The target is the CoA-binding protein from Acidimicrobiia bacterium.

Target sequence: MRDLLKDKQTSVAVVGATDSPGKYGGIIYRFLKKKGYVVWAVNPNTETVDGDPAQPHLEDLPSQPDIIDFVVPADVGKVVAEEVIELGWDNVWLQPGAESPDLIDVLRETGISTIHDDCIMVQVNQIPG

Starting minibinder sequence: QPTVGEVIEEMLDRAKTDEQEDAVYDYFLNNYPKFPIYMGKKLTDEKYQKIREAVKEIMEALQ

The predicted pose of the binder on its target:
Amino acid sequence: MRDLLKDKQTSVAVVGATDSPGKYGGIIYRFLKKKGYVVWAVNPNTETVDGDPAQPHLEDLPSQPDIIDFVVPADVGKVVAEEVIELGWDNVWLQPGAESPDLIDVLRETGISTIHDDCIMVQVNQIPG
Amino acid sequence: QPTVGEVIEEMLDRAKTDEQEDAVYDYFLNNYPKFPIYMGKKLTDEKYQKIREAVKEIMEALQ
């Protein structure tokens, strides 16, 4: 999953993206967009993020994202993970604060590639260019 | 008292070029490598002013 970040055509769905000031999901969304990735906002509570349309659910996205970045509390993340499983999608990245043992176990037992305890921005910032 | 996340947004709003924005991100990611845990942490006035001064100097060097 981390190696996907070396390709700027990589798509990242940011679950919890928002325009609310100082929020992690908004900072991640704008950072990834600035770095040139294809970014999609998933948030049922807002219609736009950084001037782009936001979708209420993963199924509303244009296609399967290469990475699904969870920036929501773990209880919300469990509901979103059920949708990932129903869609048969893969590559879940749980940001710090989005993880719990139960959520990690459910994703991995289903066969979904899962990163946790790691920030996607830190990994991107270590890539030249 | 601003949080870490609010200060990041403030510094990004002051940046006028892509290079200055990159420098803001680099500053926070290098000095706060676990900043997601700290995102909601309120800063003391002393730490806030120190960050503002450091970022201002970095951005002025890129002018």

All structures and outcomes here come from computation, not from experiment.

The first step puts tyrosine in place of the binder's Asp18, arginine in place of Glu21, methionine in place of Phe35 and arginine in place of Pro36. Together these changes make predicted binding far weaker. The variant cannot be placed reliably, so only the old contacts offer clues. Asp18 and Glu21 form salt bridges with target Lys34, Phe35 rests on target Met121, and Pro36 meets target Tyr24, Pro96 and Cys119. Losing both acids plausibly hurts, but no single change can be blamed. The starting design remains the running best.

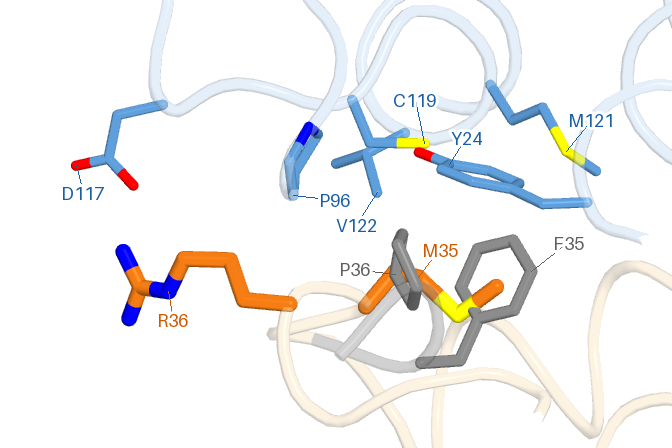
Arginine in place of Pro36 and methionine in place of Phe35, overlaid on the earlier pose, with old side chains gray, new ones orange, and target residues including Tyr24, Pro96 and Met121 blue. Throughout, dashed lines are the polar contacts of just the one model drawn; the text goes by what most predictions agree on, which may be fewer bonds.

The next step puts glutamate in place of Ala54, in the binder's third helix. By the model's reckoning, this variant is about as good a binder as the running best. Neither side chain keeps contact with the target, and alanine stays.

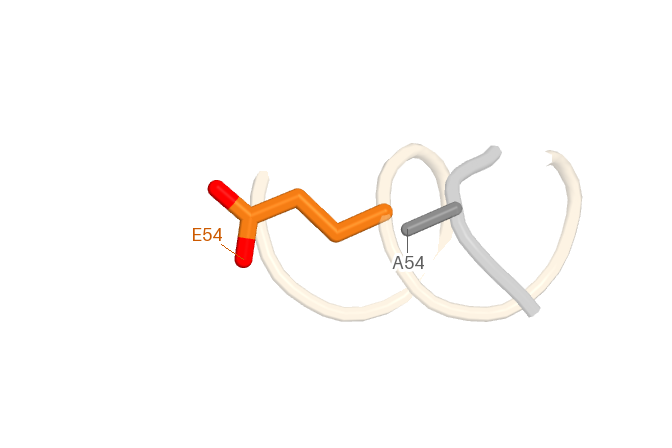
Glutamate in place of Ala54, with no target residue near enough to draw.

Glycine in place of Pro36, in the binder's loop, appears beneficial to predicted binding. Proline lies against target Tyr24, Pro96 and Cys119, whereas glycine only grazes the first two. Binder Tyr25 also loses target Met121. However, the binder's own Lys34 now settles against target Pro96 and Asp117, forming a salt bridge with the latter. Glycine's backbone freedom may let its neighbours fit better, and it is carried forward.

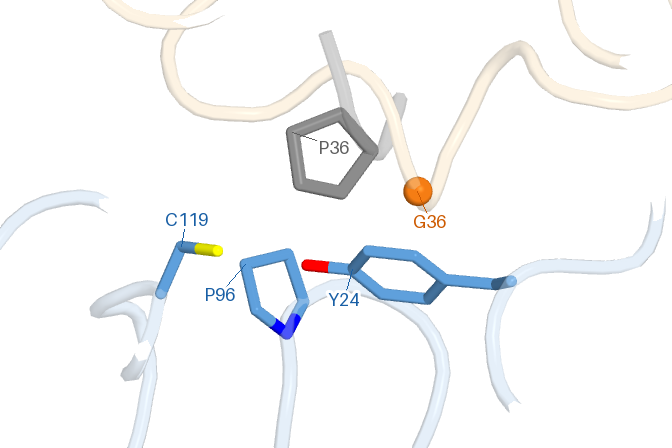
Glycine in place of Pro36, beside target Tyr24, Pro96 and Cys119.

Relative to the running best, a binder with leucine in place of Ile37 is predicted to bind better. Both loop side chains contact target Pro96, and binder Tyr25 regains target Met121. Leucine branches farther from the backbone, which may seat the loop more comfortably. The change is kept.

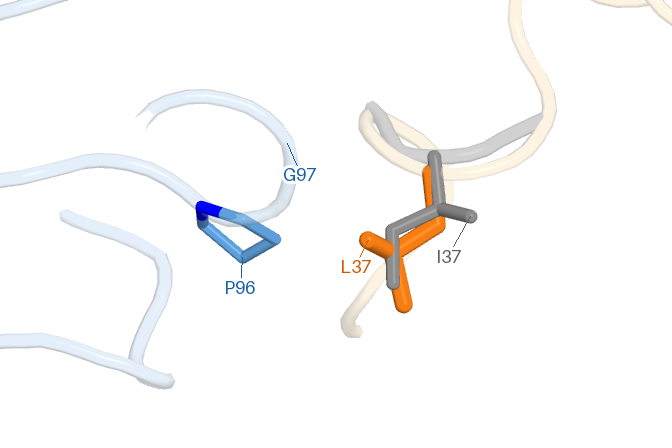
Leucine in place of Ile37, near target Pro96 and Gly97.

With arginine in place of Glu9, tryptophan in place of Tyr25, leucine in place of Phe35 and valine in place of Met39, the binder likely ranks far below the running best in modelled binding. In the first helix, Glu9's contacts with target Gly22 and Ile27 give way to a positive charge near target Arg30, suggesting repulsion. Position 25 trades target Lys34 for Ile27, while positions 35 and 39 keep only target Tyr24. Binder Asp22 loses its salt bridge to target Lys34, and binder Ile8 leaves target Ile27. These effects cannot be separated, and the set is dropped.

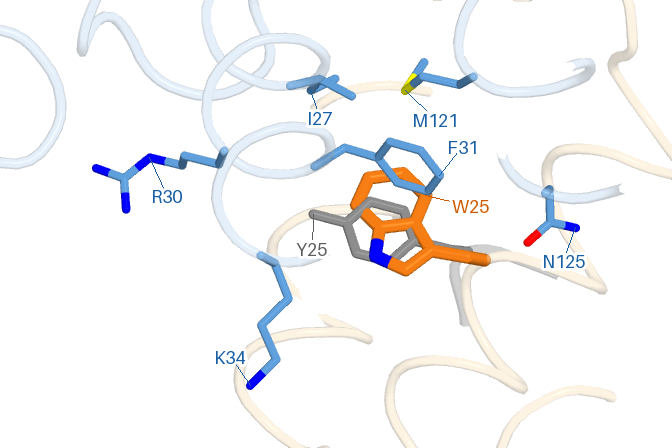
Tryptophan in place of Tyr25, among target residues including Ile27, Phe31, Lys34 and Met121.

Under a change to glutamate in place of the binder's Lys47, computed binding is worse. Neither residue at this third-helix position holds on to the target. Elsewhere, binder Lys34 loses its packing against target Asp117, and binder Met39 shifts from target Lys23 to Ile27. The contacts do not explain how the change causes this. Lysine stays.

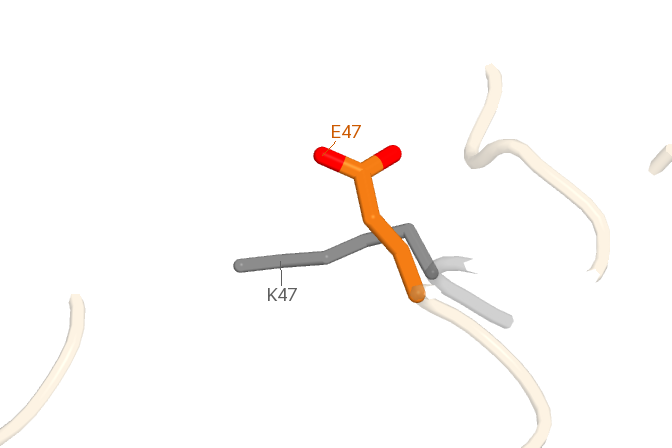
Glutamate in place of Lys47, too far from the target for any of its residues to be drawn.

Lysine in place of the binder's Gly36 makes predicted binding much weaker. Where glycine brushes target Tyr24 and Pro96, lysine finds no lasting partner. Binder Lys34 and Leu37 both come away from target Pro96, and binder Met39 from target Lys23. A long side chain here seems to unseat the loop, so glycine remains.

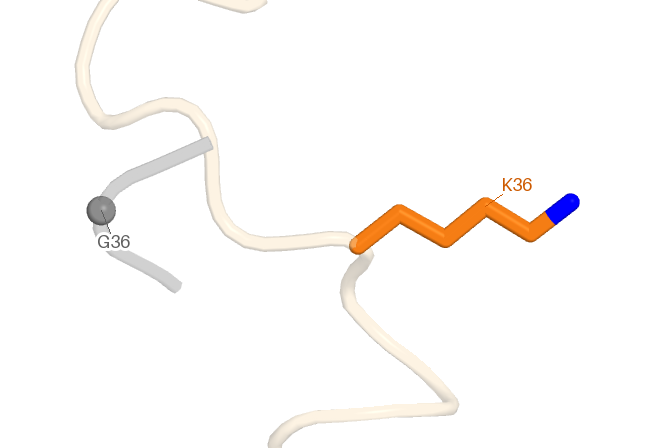
Lysine in place of Gly36, with the old binder overlaid on the new pose and no target residue close enough to show.

Next comes serine in place of Asp22, in the binder's second helix. By the model's reckoning, this variant is a far weaker binder than the running best. Aspartate forms salt bridges with target Lys34 and Lys35, while neutral serine holds neither. Among other shifts, binder Tyr25 also loses target Lys34. The negative charge probably anchors this helix to the lysine pair, and Asp22 is retained.

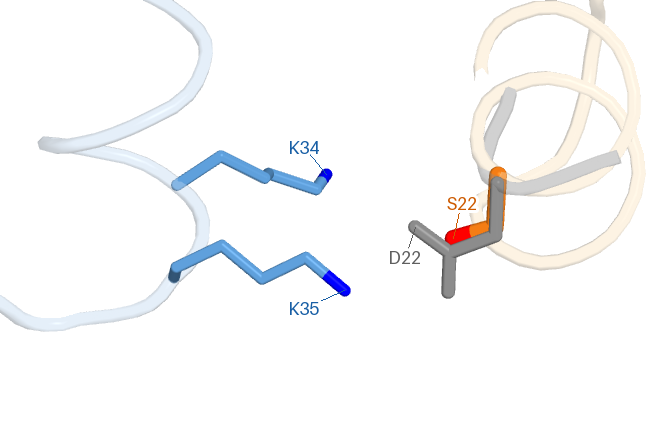
Serine in place of Asp22, near target Lys34 and Lys35.

Tyrosine in place of Met39, in the binder's loop, appears detrimental to modelled binding. Methionine lies against target Lys23 and Tyr24, and tyrosine keeps only Tyr24. A large, rigid ring may fit this spot less well than a flexible chain. The running best is unchanged.

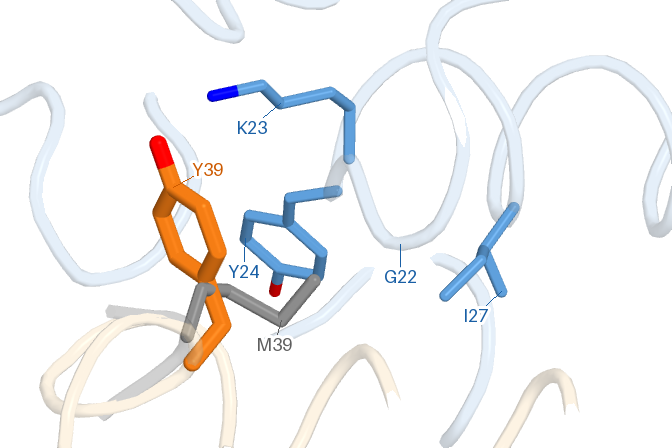
Tyrosine in place of Met39, with target Gly22, Lys23, Tyr24 and Ile27.

Relative to the running best, a binder with valine in place of Met39 is expected to bind better. Valine also keeps only target Tyr24, so losing Lys23 cannot by itself explain the tyrosine result. Binder Phe35 now reaches target Ile27, perhaps because a smaller neighbour leaves it room. The gain comes although binder Glu9, Asp18 and Tyr25 lose interactions with target Gly22, Lys34 and Met121, respectively. Valine is carried forward despite belonging to an earlier losing set: a group's outcome need not apply to each member.

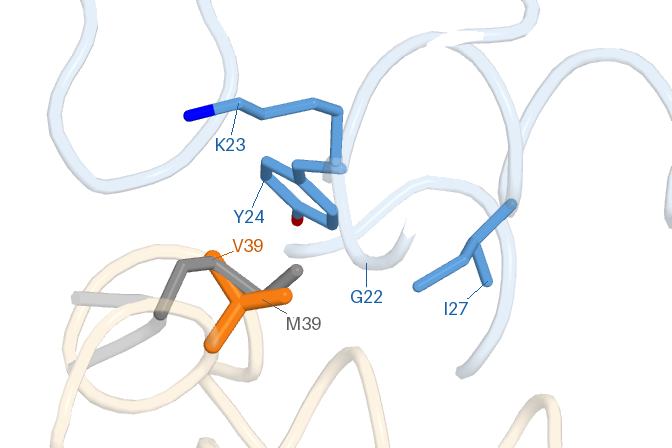
Valine in place of Met39, with target Gly22, Lys23, Tyr24 and Ile27.

With leucine in place of Ile8, glutamate in place of Arg14 and lysines in place of Asn30 and Asn31, the binder likely ranks above the running best in predicted binding. Only position 8 steadily touches the target, meeting Ile27 before and after, and binder Glu9 loses target Pro21. The contacts do not explain the gain, and no one change can take the credit. All four are kept.

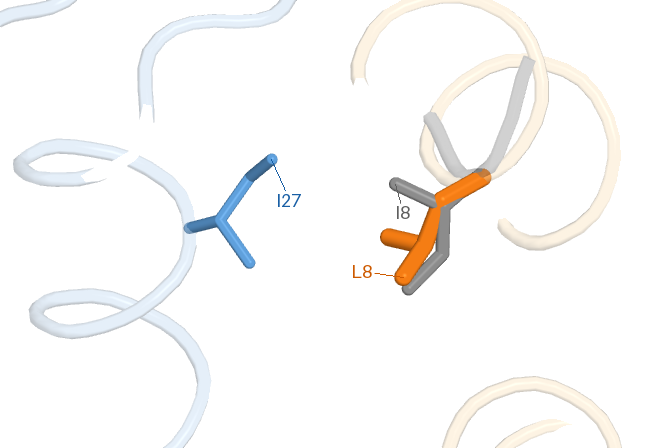
Leucine in place of Ile8, against target Ile27.

The next step puts leucine in place of the binder's Glu21, serine in place of Leu29, asparagine in place of Phe35 and valine in place of Leu37. Under these changes, computed binding is far worse. No dependable bound arrangement emerges. In the running best, Glu21 only skims target Lys34, but Leu29 covers target Met121 and Val122, Phe35 meets target Tyr24, Ile27 and Met121, and Leu37 meets target Pro96. Polar residues at 29 and 35 plausibly suit this greasy surface poorly, though neither is tested alone. The set is discarded.

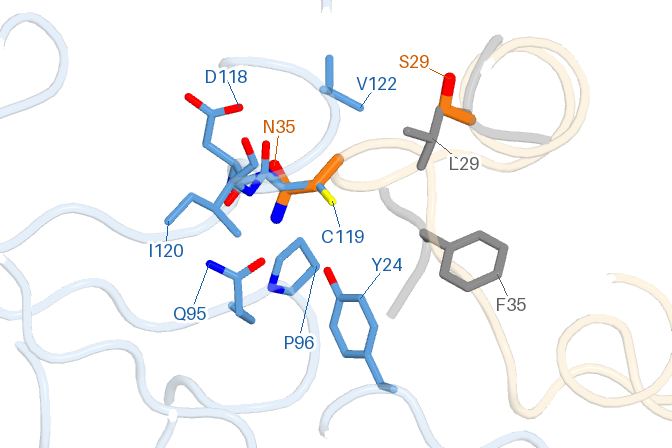
Asparagine in place of Phe35 and serine in place of Leu29, overlaid on the earlier pose, with target residues including Tyr24, Pro96, Cys119 and Val122.

Glutamate in place of Tyr25, in the binder's second helix, makes predicted binding weaker. Tyrosine rests on target Phe31 and Lys34. Glutamate still touches Phe31 and forms a salt bridge with that lysine, but the charge pair apparently does not repay the loss of a broad aromatic face. Tyrosine stays.

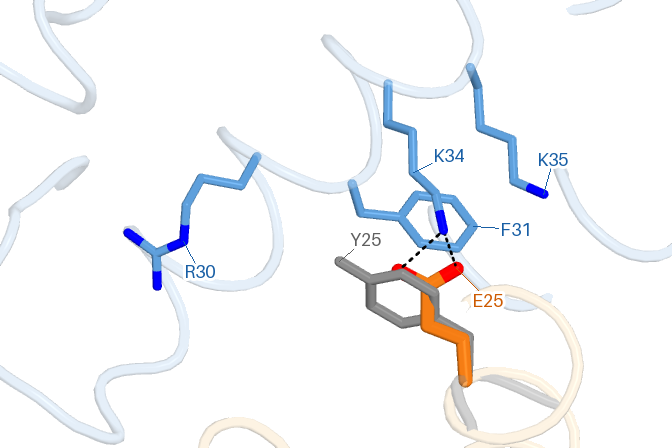
Glutamate in place of Tyr25, near target Arg30, Phe31, Lys34 and Lys35.

By the model's reckoning, the variant with phenylalanine in place of Leu8 is a weaker binder than the running best. Both side chains reach target Ile27 from the first helix, so the contacts leave the difference unexplained, though the ring may be too bulky. Leucine remains.

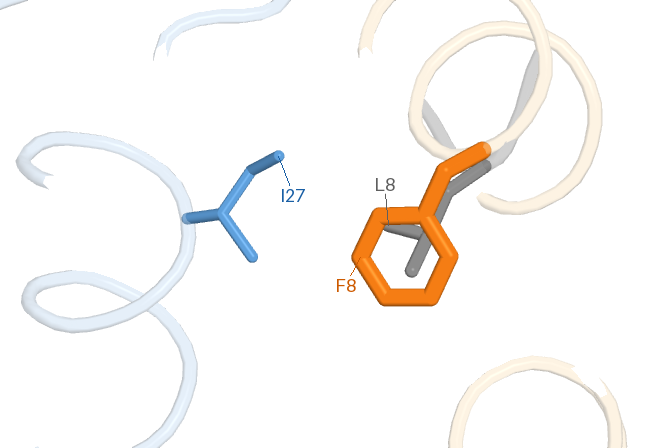
Phenylalanine in place of Leu8, beside target Ile27.

Valine in place of the binder's Gly36 appears strongly detrimental to computed binding. Valine makes fuller contact with target Tyr24 and Pro96 than glycine does, but binder Lys34 loses its packing against target Pro96 and Asp117. Binder Leu29 also moves from target Val122 to Asn125, and binder Tyr25 regains target Met121. As with proline and lysine, a side chain here seems to keep binder Lys34 from settling. Glycine is retained.

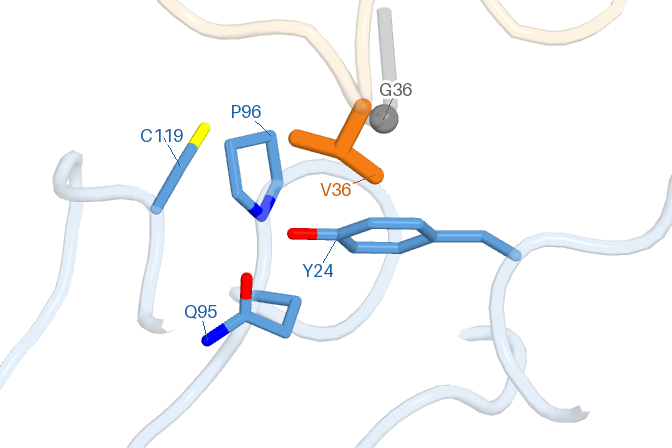
Valine in place of Gly36, with target Tyr24, Gln95, Pro96 and Cys119.

Relative to the running best, a binder with valine in place of Phe35 is predicted to bind worse. Phenylalanine spans target Tyr24, Ile27 and Met121, while valine reaches only Tyr24. This loop position seems to need reach as well as hydrophobicity, and phenylalanine stays.

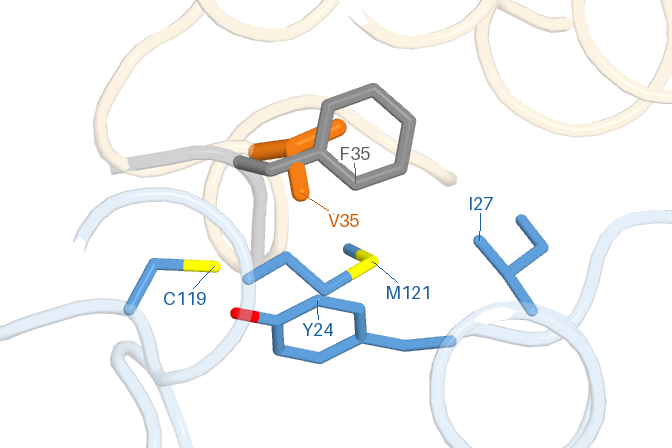
Valine in place of Phe35, with target Tyr24, Ile27, Cys119 and Met121.

The overall best design carries Leu8, Glu14, Lys30, Lys31, Gly36, Leu37 and Val39. It is predicted to bind far better than the start, and its interface is modelled with confidence.

Final sequence: QPTVGEVLEEMLDEAKTDEQEDAVYDYFLKKYPKFGLYVGKKLTDEKYQKIREAVKEIMEALQ

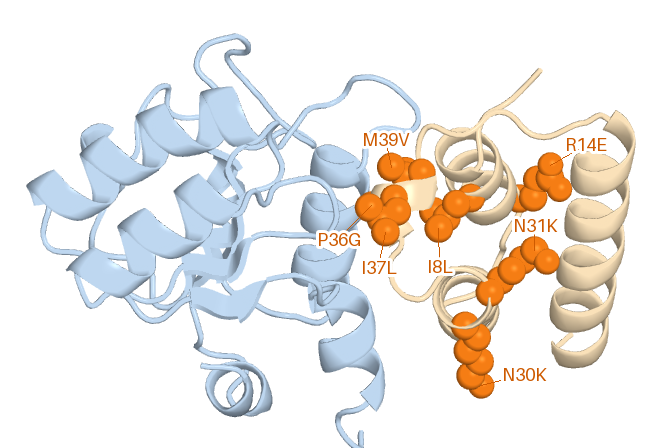
The whole final complex, with the target pale blue, the binder pale orange and side chains that differ from the start as orange spheres.

For this target, the predictions favor a hydrophobic interface supported by matched charges. They favor aromatic rings at binder position 25, against target Phe31 and Lys34, and at 35, across target Tyr24, Ile27 and Met121. Aliphatic binder residues fill in around them: Leu8 on target Ile27, Leu29 on target Met121 and Val122, Leu37 on target Pro96, and a compact Val39 on target Tyr24.

They also favor an acid at binder position 22, facing target Lys34 and Lys35, and glycine at 36, which appears to let binder Lys34 pair with target Asp117. Binder Glu9 adds a hydrogen bond to the backbone of target Gly22.

The predictions advise against proline, lysine or valine at binder position 36, aromatic bulk at 8 or 39, losing the ring at 25 or 35, a neutral residue at 22, and glutamate at 47. Positive charge near target Arg30 and polar residues at binder positions 29 and 35 also look unfavorable, though that evidence comes only from combined changes.